Replacements at the interface of a nanobody and a GST-domain protein

The starting design is a 118-residue nanobody that sets all three CDR loops against a largely helical face of its target, a glutathione S-transferase C-terminal domain-containing protein from Gammaproteobacteria.

Target: MNILTPWAKASCSPPGERRWACLTRQALGDGMLDAAMLARYEGLVRHPKLQSEAWYKAQLEKIHAALDEIERQADILEALPLEIGTLTLGCALGYLDFRFPELDWRRDHPQAERWFAKFDHQPAMAATRPHV

Starting design: QVQLVESGGGLVRPGGSLRLSCAASGSIFGMLDLGWYRQAPGKQRELVARISVLDRTNYADSVKGRFTISRDNAKNAVYLQMNSLKPEDTAVYYCNAELPGYAGVDYWGQGTQVTVSS

Backbone model:
Amino acid sequence: MNILTPWAKASCSPPGERRWACLTRQALGDGMLDAAMLARYEGLVRHPKLQSEAWYKAQLEKIHAALDEIERQADILEALPLEIGTLTLGCALGYLDFRFPELDWRRDHPQAERWFAKFDHQPAMAATRPHV
Amino acid sequence: QVQLVESGGGLVRPGGSLRLSCAASGSIFGMLDLGWYRQAPGKQRELVARISVLDRTNYADSVKGRFTISRDNAKNAVYLQMNSLKPEDTAVYYCNAELPGYAGVDYWGQGTQVTVSS
């Protein structure tokens, strides 16, 4: 199921490198969401005797790498509009708040935290927050 | 089910050192975030140090540079090396474990007393 279907049609308006960067941000956010869901699948669905510590850790490593990259580019994100790239990153961070609160992703990512706090209050983000 | 048992507490003079250990039971130890919290009489329990499943560490400002958290997944153990102890470090120290991605699933030990006194 593609919960981002309404935002999958949001354009990365500028051609060239700006469009490429926007699509790359979409891929980064999608990758972080996938890793988070795979980590939860390992614990929630897979039988305890079949669980893989190494595979679980690899998913967490992908989450942390994505967080580090969002932190690195946070100043750029603050200058960008709501588009598929920034929306996908915001949805991914919101998902971590919902399902991985113990990760406390903000501690080592203060610039990403600043961007997300501003971004999270937009009405479109409220409509996209995951829930059970 | 994970069970946690702390050890290594005791009485030490200011400037001294102690090493706390927490032994964990269970097959999922390598999937757990681990930590030490402390509670002084009349105070709320506070974070001292945490170490993630990926060995990322986090310390309370009051203990940075003096305390070191480490884990040994082969022994199912987490440690807190406490150096340059001060009277304000006096508290019951608790071992904590959490499973990332499973909010509300955490485990606590019964605690070990650390007293720093002349």

Numbering is sequential along each chain, not an antibody scheme. In CDR1, M31 rests against target Q51, E53 and Y56. In CDR2, V53 and L54 lie along the helix bearing target K57 and L60, R56 pairs with target D68, and N58 meets target R107. CDR3 hydrogen-bonds through its backbone to target R40, Y56 and E102.

Every interface here is a computed model, and every effect on binding is predicted from it rather than measured. Each trial starts from the best design so far, the parent.

Trial 1. G101A adds a methyl group to the CDR3 glycine whose backbone hydrogen-bonds to target R40 and E102. The variant is predicted to bind less tightly than the parent and is dropped. No reliable binding mode emerges; the loop may need glycine's small size or its backbone freedom.

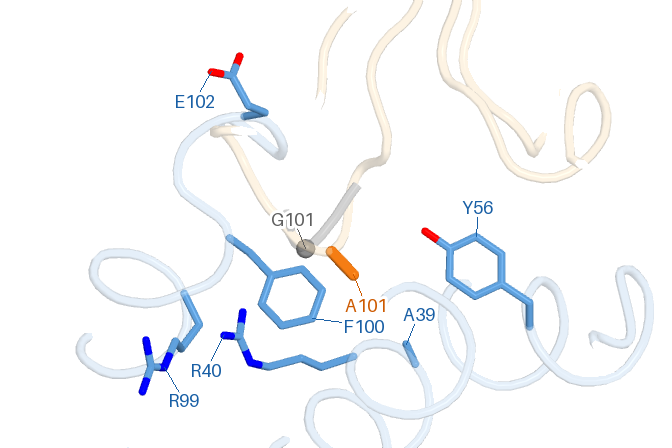
G101A, with the old residue gray and the new orange, among target residues in blue, including R40, Y56 and E102. In every panel, a dashed line is a polar contact in that particular model; some don't hold up in repeat predictions, and the text doesn't count them.

Trial 2. D33H/N58Q changes a CDR1 aspartate that grazes target E102 and the CDR2 asparagine against target R107. In silico, the pair should leave affinity about the same, so the parent stays. H33 brushes target E102 and L103, Q58 hydrogen-bonds to target R107, and binder R50 and A103 gain hydrogen bonds to target E102. These bonds may merely repay the cost of displacing water.

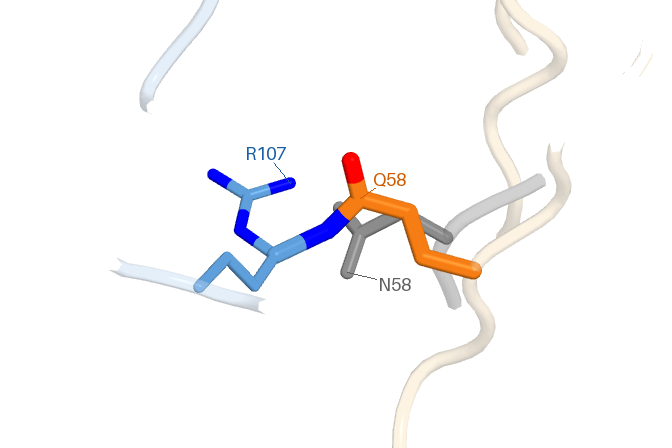
N58Q beside target R107.

Trial 3. D33K/G101L reverses the charge near target E102 and puts leucine at the glycine bonded to target R40 and E102. The computed result is a loss of binding relative to the parent, which stands. The variant cannot be placed with confidence. Trial 1 makes leucine the suspect, though the two replacements are not separated.

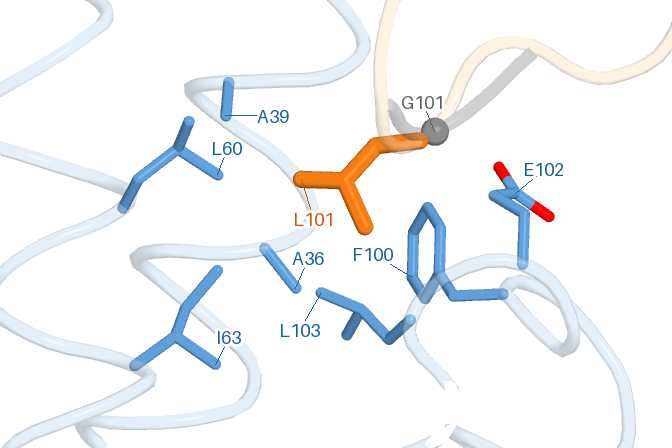
G101L among target residues including A39, L60, F100 and E102.

Trial 4. G30N gives a side chain to a CDR1 glycine in glancing contact with target E53 and K57. It is expected to make the nanobody a weaker binder and is set aside. There are no dependable contacts to explain why.

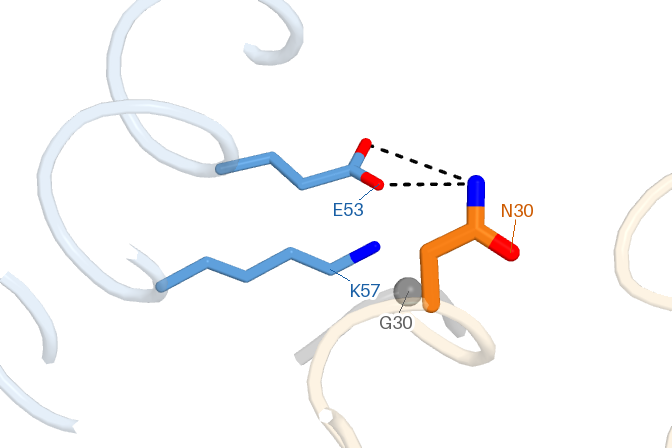
G30N with target E53 and K57.

Trial 5. M31K/A103P replaces the methionine against target Q51, E53 and Y56, and the CDR3 alanine against target P101. Carrying both, the binder is impaired in predicted binding, and neither is kept. Its placement is uncertain. Burying a charge or constraining CDR3 with proline could each be responsible.

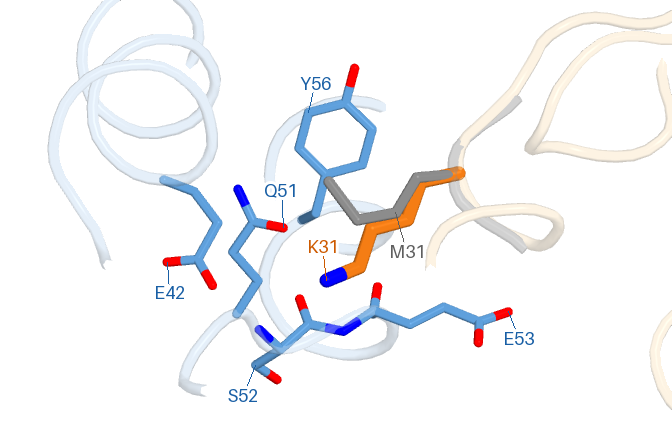
M31K laid onto the parent's pose, near target E42, Q51, E53 and Y56.

Trial 6. G30Y puts an aromatic ring at the glycine that skims target E53 and K57. By prediction, it may well bind less tightly than the parent, which is retained. No convincing complex forms in the model. With both asparagine and tyrosine disfavored, the likelier issue is space or loop shape rather than a particular chemistry.

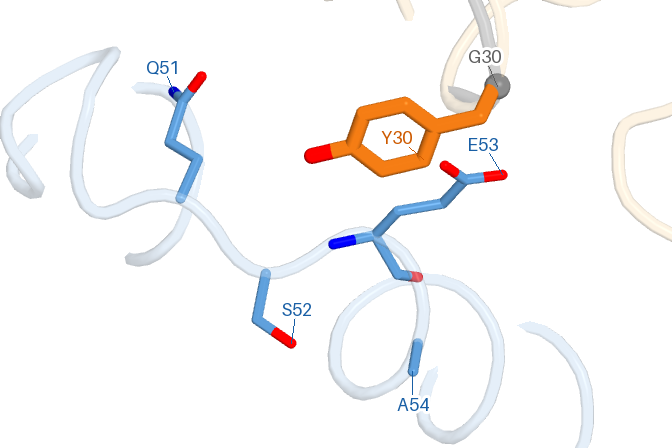
G30Y laid onto the parent's pose, near target Q51, S52, E53 and A54.

Trial 7. L54Y enlarges the CDR2 leucine seated on target K57, L60, E61 and H64. In silico, it should lower affinity, so leucine stays. The model finds no secure seating, perhaps because a rigid ring fits this helix surface poorly.

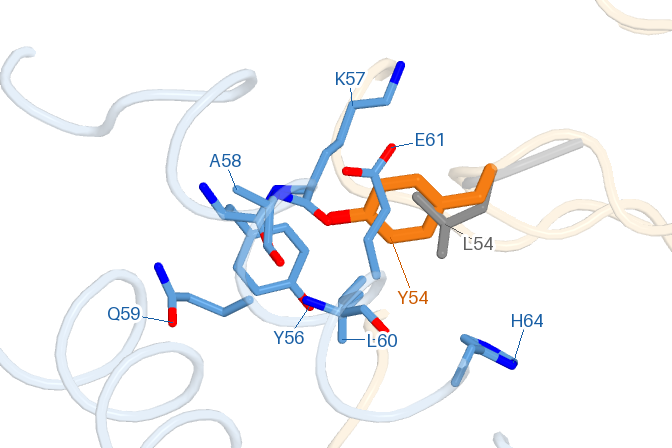
L54Y laid onto the parent's pose, near target K57, L60, E61 and H64.

Trial 8. G101I places a branched side chain where the binder's backbone meets target R40 and E102. The predicted result is a loss of binding, and glycine stays. Again the complex is ill defined, as expected if this close backbone approach leaves little room for a side chain.

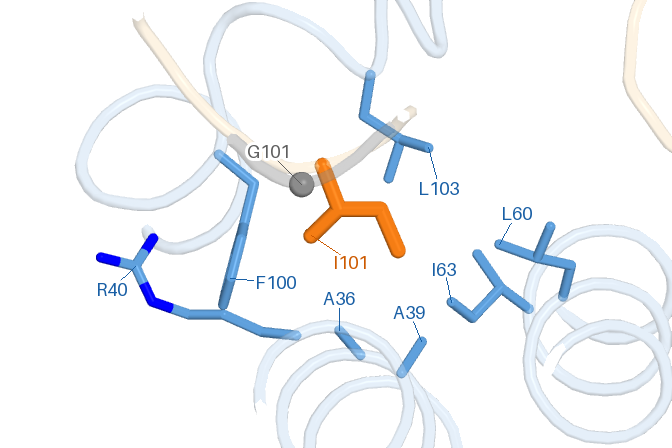
G101I among target residues including A39, R40, L60 and F100.

Trial 9. E98A trims a CDR3 glutamate that only just reaches target E102. It is predicted to make a stronger binder, and the variant becomes the parent. A98 now sits against target E102, while binder M31 loses contact with target Q51. Relief of repulsion between two carboxylates is the likely benefit.

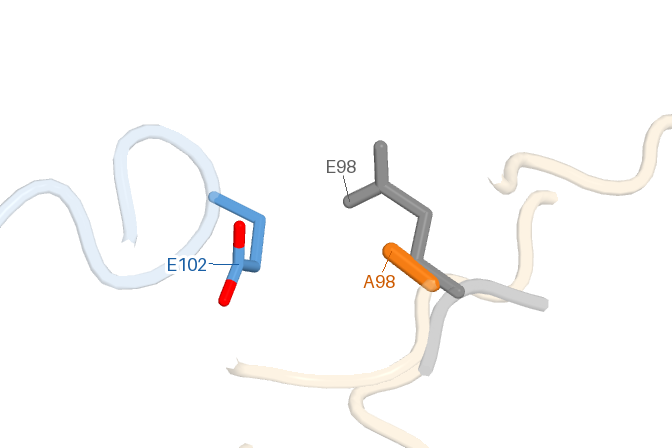
E98A beside target E102.

Trial 10. L54V shortens the leucine lying on target K57, L60, E61 and H64. Carrying it, the binder is essentially unchanged in modelled binding, and the parent keeps leucine. Valine holds all those contacts except K57, and binder N58 loses a hydrogen bond to target R107. A smaller aliphatic group apparently covers enough of the helix.

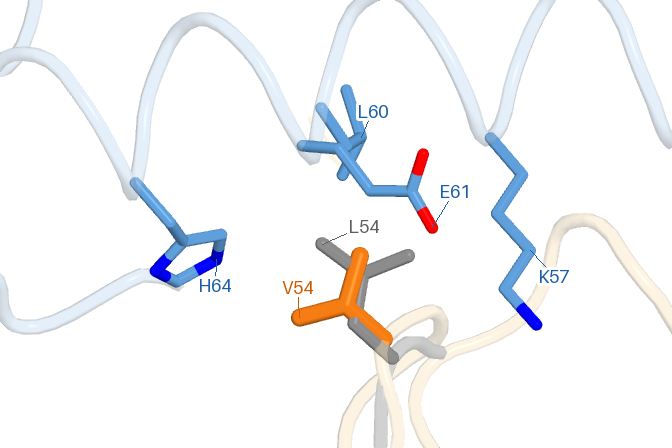
L54V with target K57, L60, E61 and H64.

Trial 11. L54F swaps the same leucine, on the same target helix, for phenylalanine. The variant is predicted to bind far less tightly than the parent and is discarded. It has no trustworthy pose. Since valine is tolerated and both aromatics are not, ring bulk is a better explanation than tyrosine's hydroxyl.

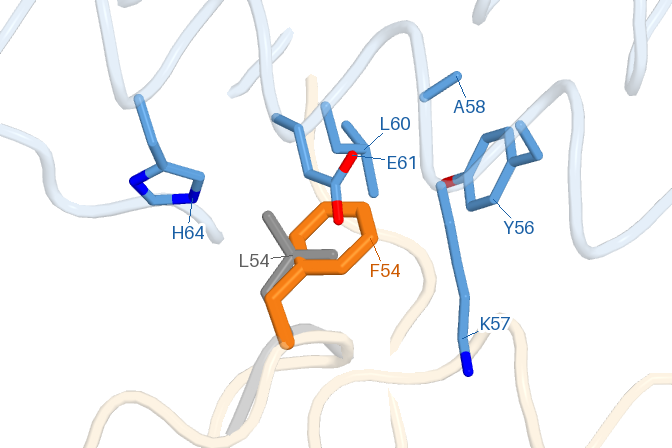
L54F laid onto the parent's pose, near target K57, L60, E61 and H64.

Trial 12. Y102N replaces a CDR3 tyrosine that leans on target G43 and L44 and hydrogen-bonds to the backbone of both and of target R40. In silico, it should raise affinity greatly, and it is carried forward. N102 keeps only the L44 contact, but binder M31 gains target E42 and Q51, and binder V53 gains target Y56. Removing the ring may let the other loops settle closer, outweighing the lost bonds.

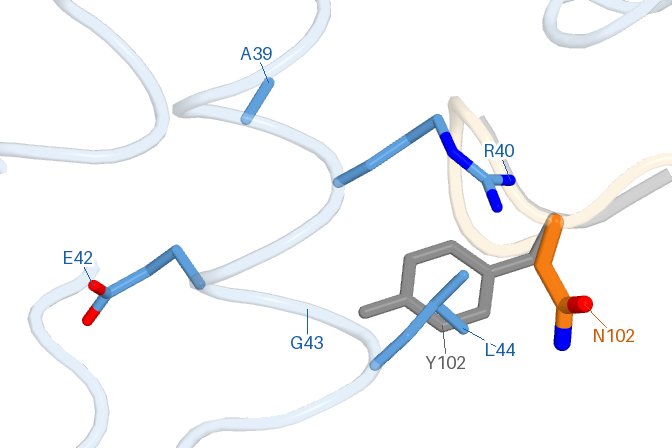
Y102N near target R40, E42, G43 and L44.

Trial 13. M31K/N58R puts positive charges in place of the methionine against target E42, Q51, E53 and Y56 and the asparagine against target R107. The computed result is a large loss of binding, so the parent stands. K31 hydrogen-bonds to target Q51 and Y56 but gives up E42 and E53. R58 forms a salt bridge with target D104, close to the like charge of target R107. Binder L99 and P100 also lose contact with target Y56 and L60, respectively. Lysine may be a poor packing substitute for methionine, but this pair cannot prove it.

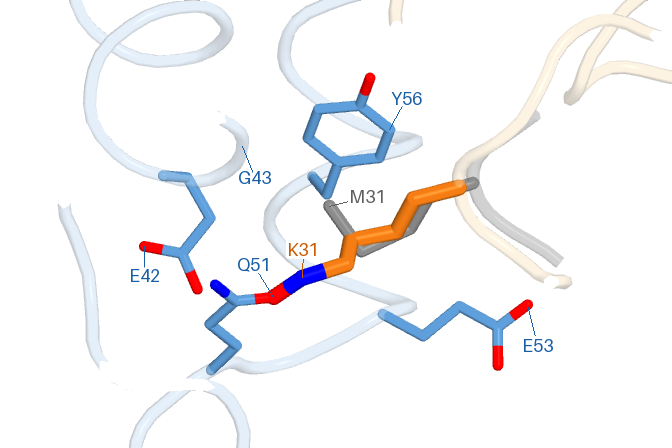
M31K near target E42, Q51, E53 and Y56.

Trial 14. N58R/A103G changes the asparagine against target R107 and the alanine against target R99 and P101. Together they are expected to strengthen binding, and both enter the parent. R58 again bridges to target D104, while binder N102 and G103 make backbone-to-backbone hydrogen bonds with target R99. Binder R56 gains a hydrogen bond to target H64, and binder L99 trades target Y56 for L44. Glycine may let CDR3 approach more closely, although neither replacement can be credited alone. The result also points toward M31K as the liability in trial 13.

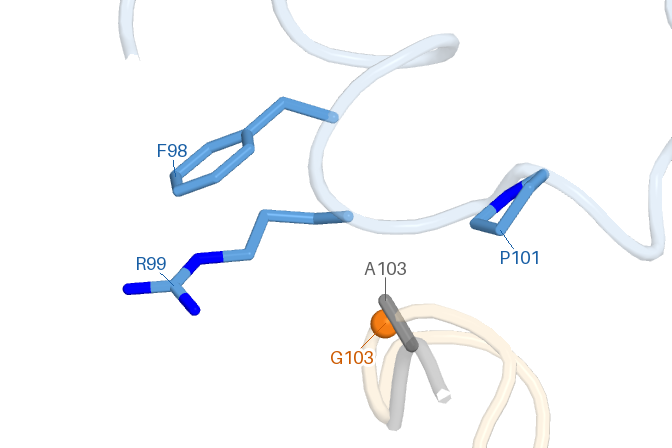
A103G with target F98, R99 and P101.

Trial 15. N102Y restores tyrosine where asparagine touches target L44 and shares a backbone hydrogen bond with target R99. Carrying it, the binder is severely impaired in predicted binding, and asparagine stays. Y102 keeps the L44 contact but loses that bond. Binder L99 shifts from target L44 back to Y56, and binder I28 and V53 lose target Q51 and Y56, respectively. As trial 12 suggested, the ring seems to disturb the seating of all three loops.

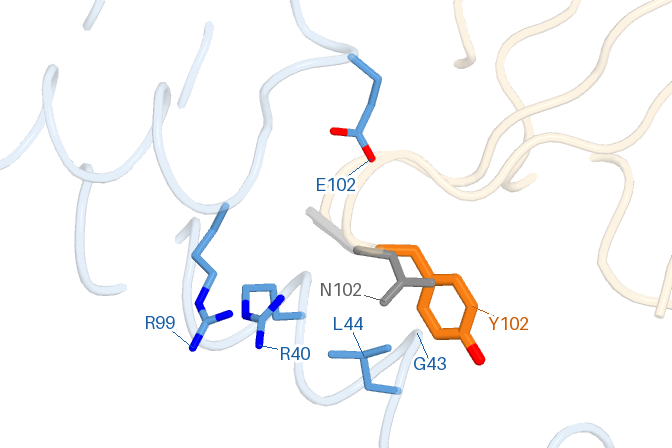
N102Y near target R40, G43, L44 and R99.

The best design comes from trial 14 and carries N58R/E98A/Y102N/A103G. Its interface is confidently modelled, and it is predicted to bind far better than the start.

Final design: QVQLVESGGGLVRPGGSLRLSCAASGSIFGMLDLGWYRQAPGKQRELVARISVLDRTRYADSVKGRFTISRDNAKNAVYLQMNSLKPEDTAVYYCNAALPGNGGVDYWGQGTQVTVSS

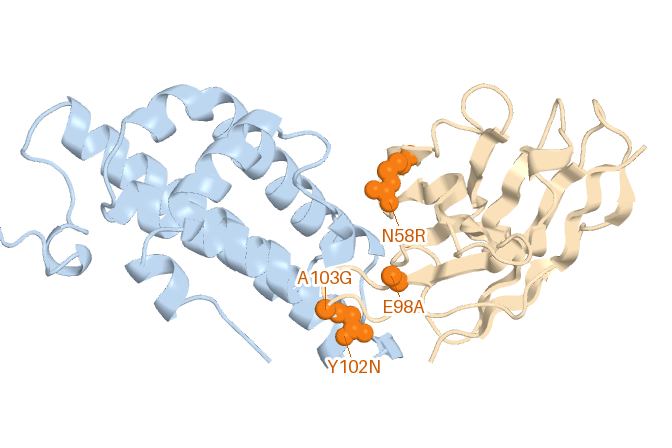
The final complex, with the target pale blue, the binder pale orange and side chains that differ from the start as orange spheres.

The predictions favor a compact CDR3 that binds through its backbone: P100 to target Y56, G101 to target R40 and E102, and N102 and G103 to target R99. They prefer glycine at binder position 101, asparagine over tyrosine at 102, and alanine over glutamate at 98, beside target E102. Around this core they favor nonpolar packing, with binder M31 and V53 on target Y56 and leucine or valine at binder position 54 on the helix around target L60. Binder R58, reaching target D104, is supported only together with G103. The changes to avoid in the binder are side chains at 30 or 101, aromatic rings at 54, tyrosine at 102 and, probably, lysine at 31.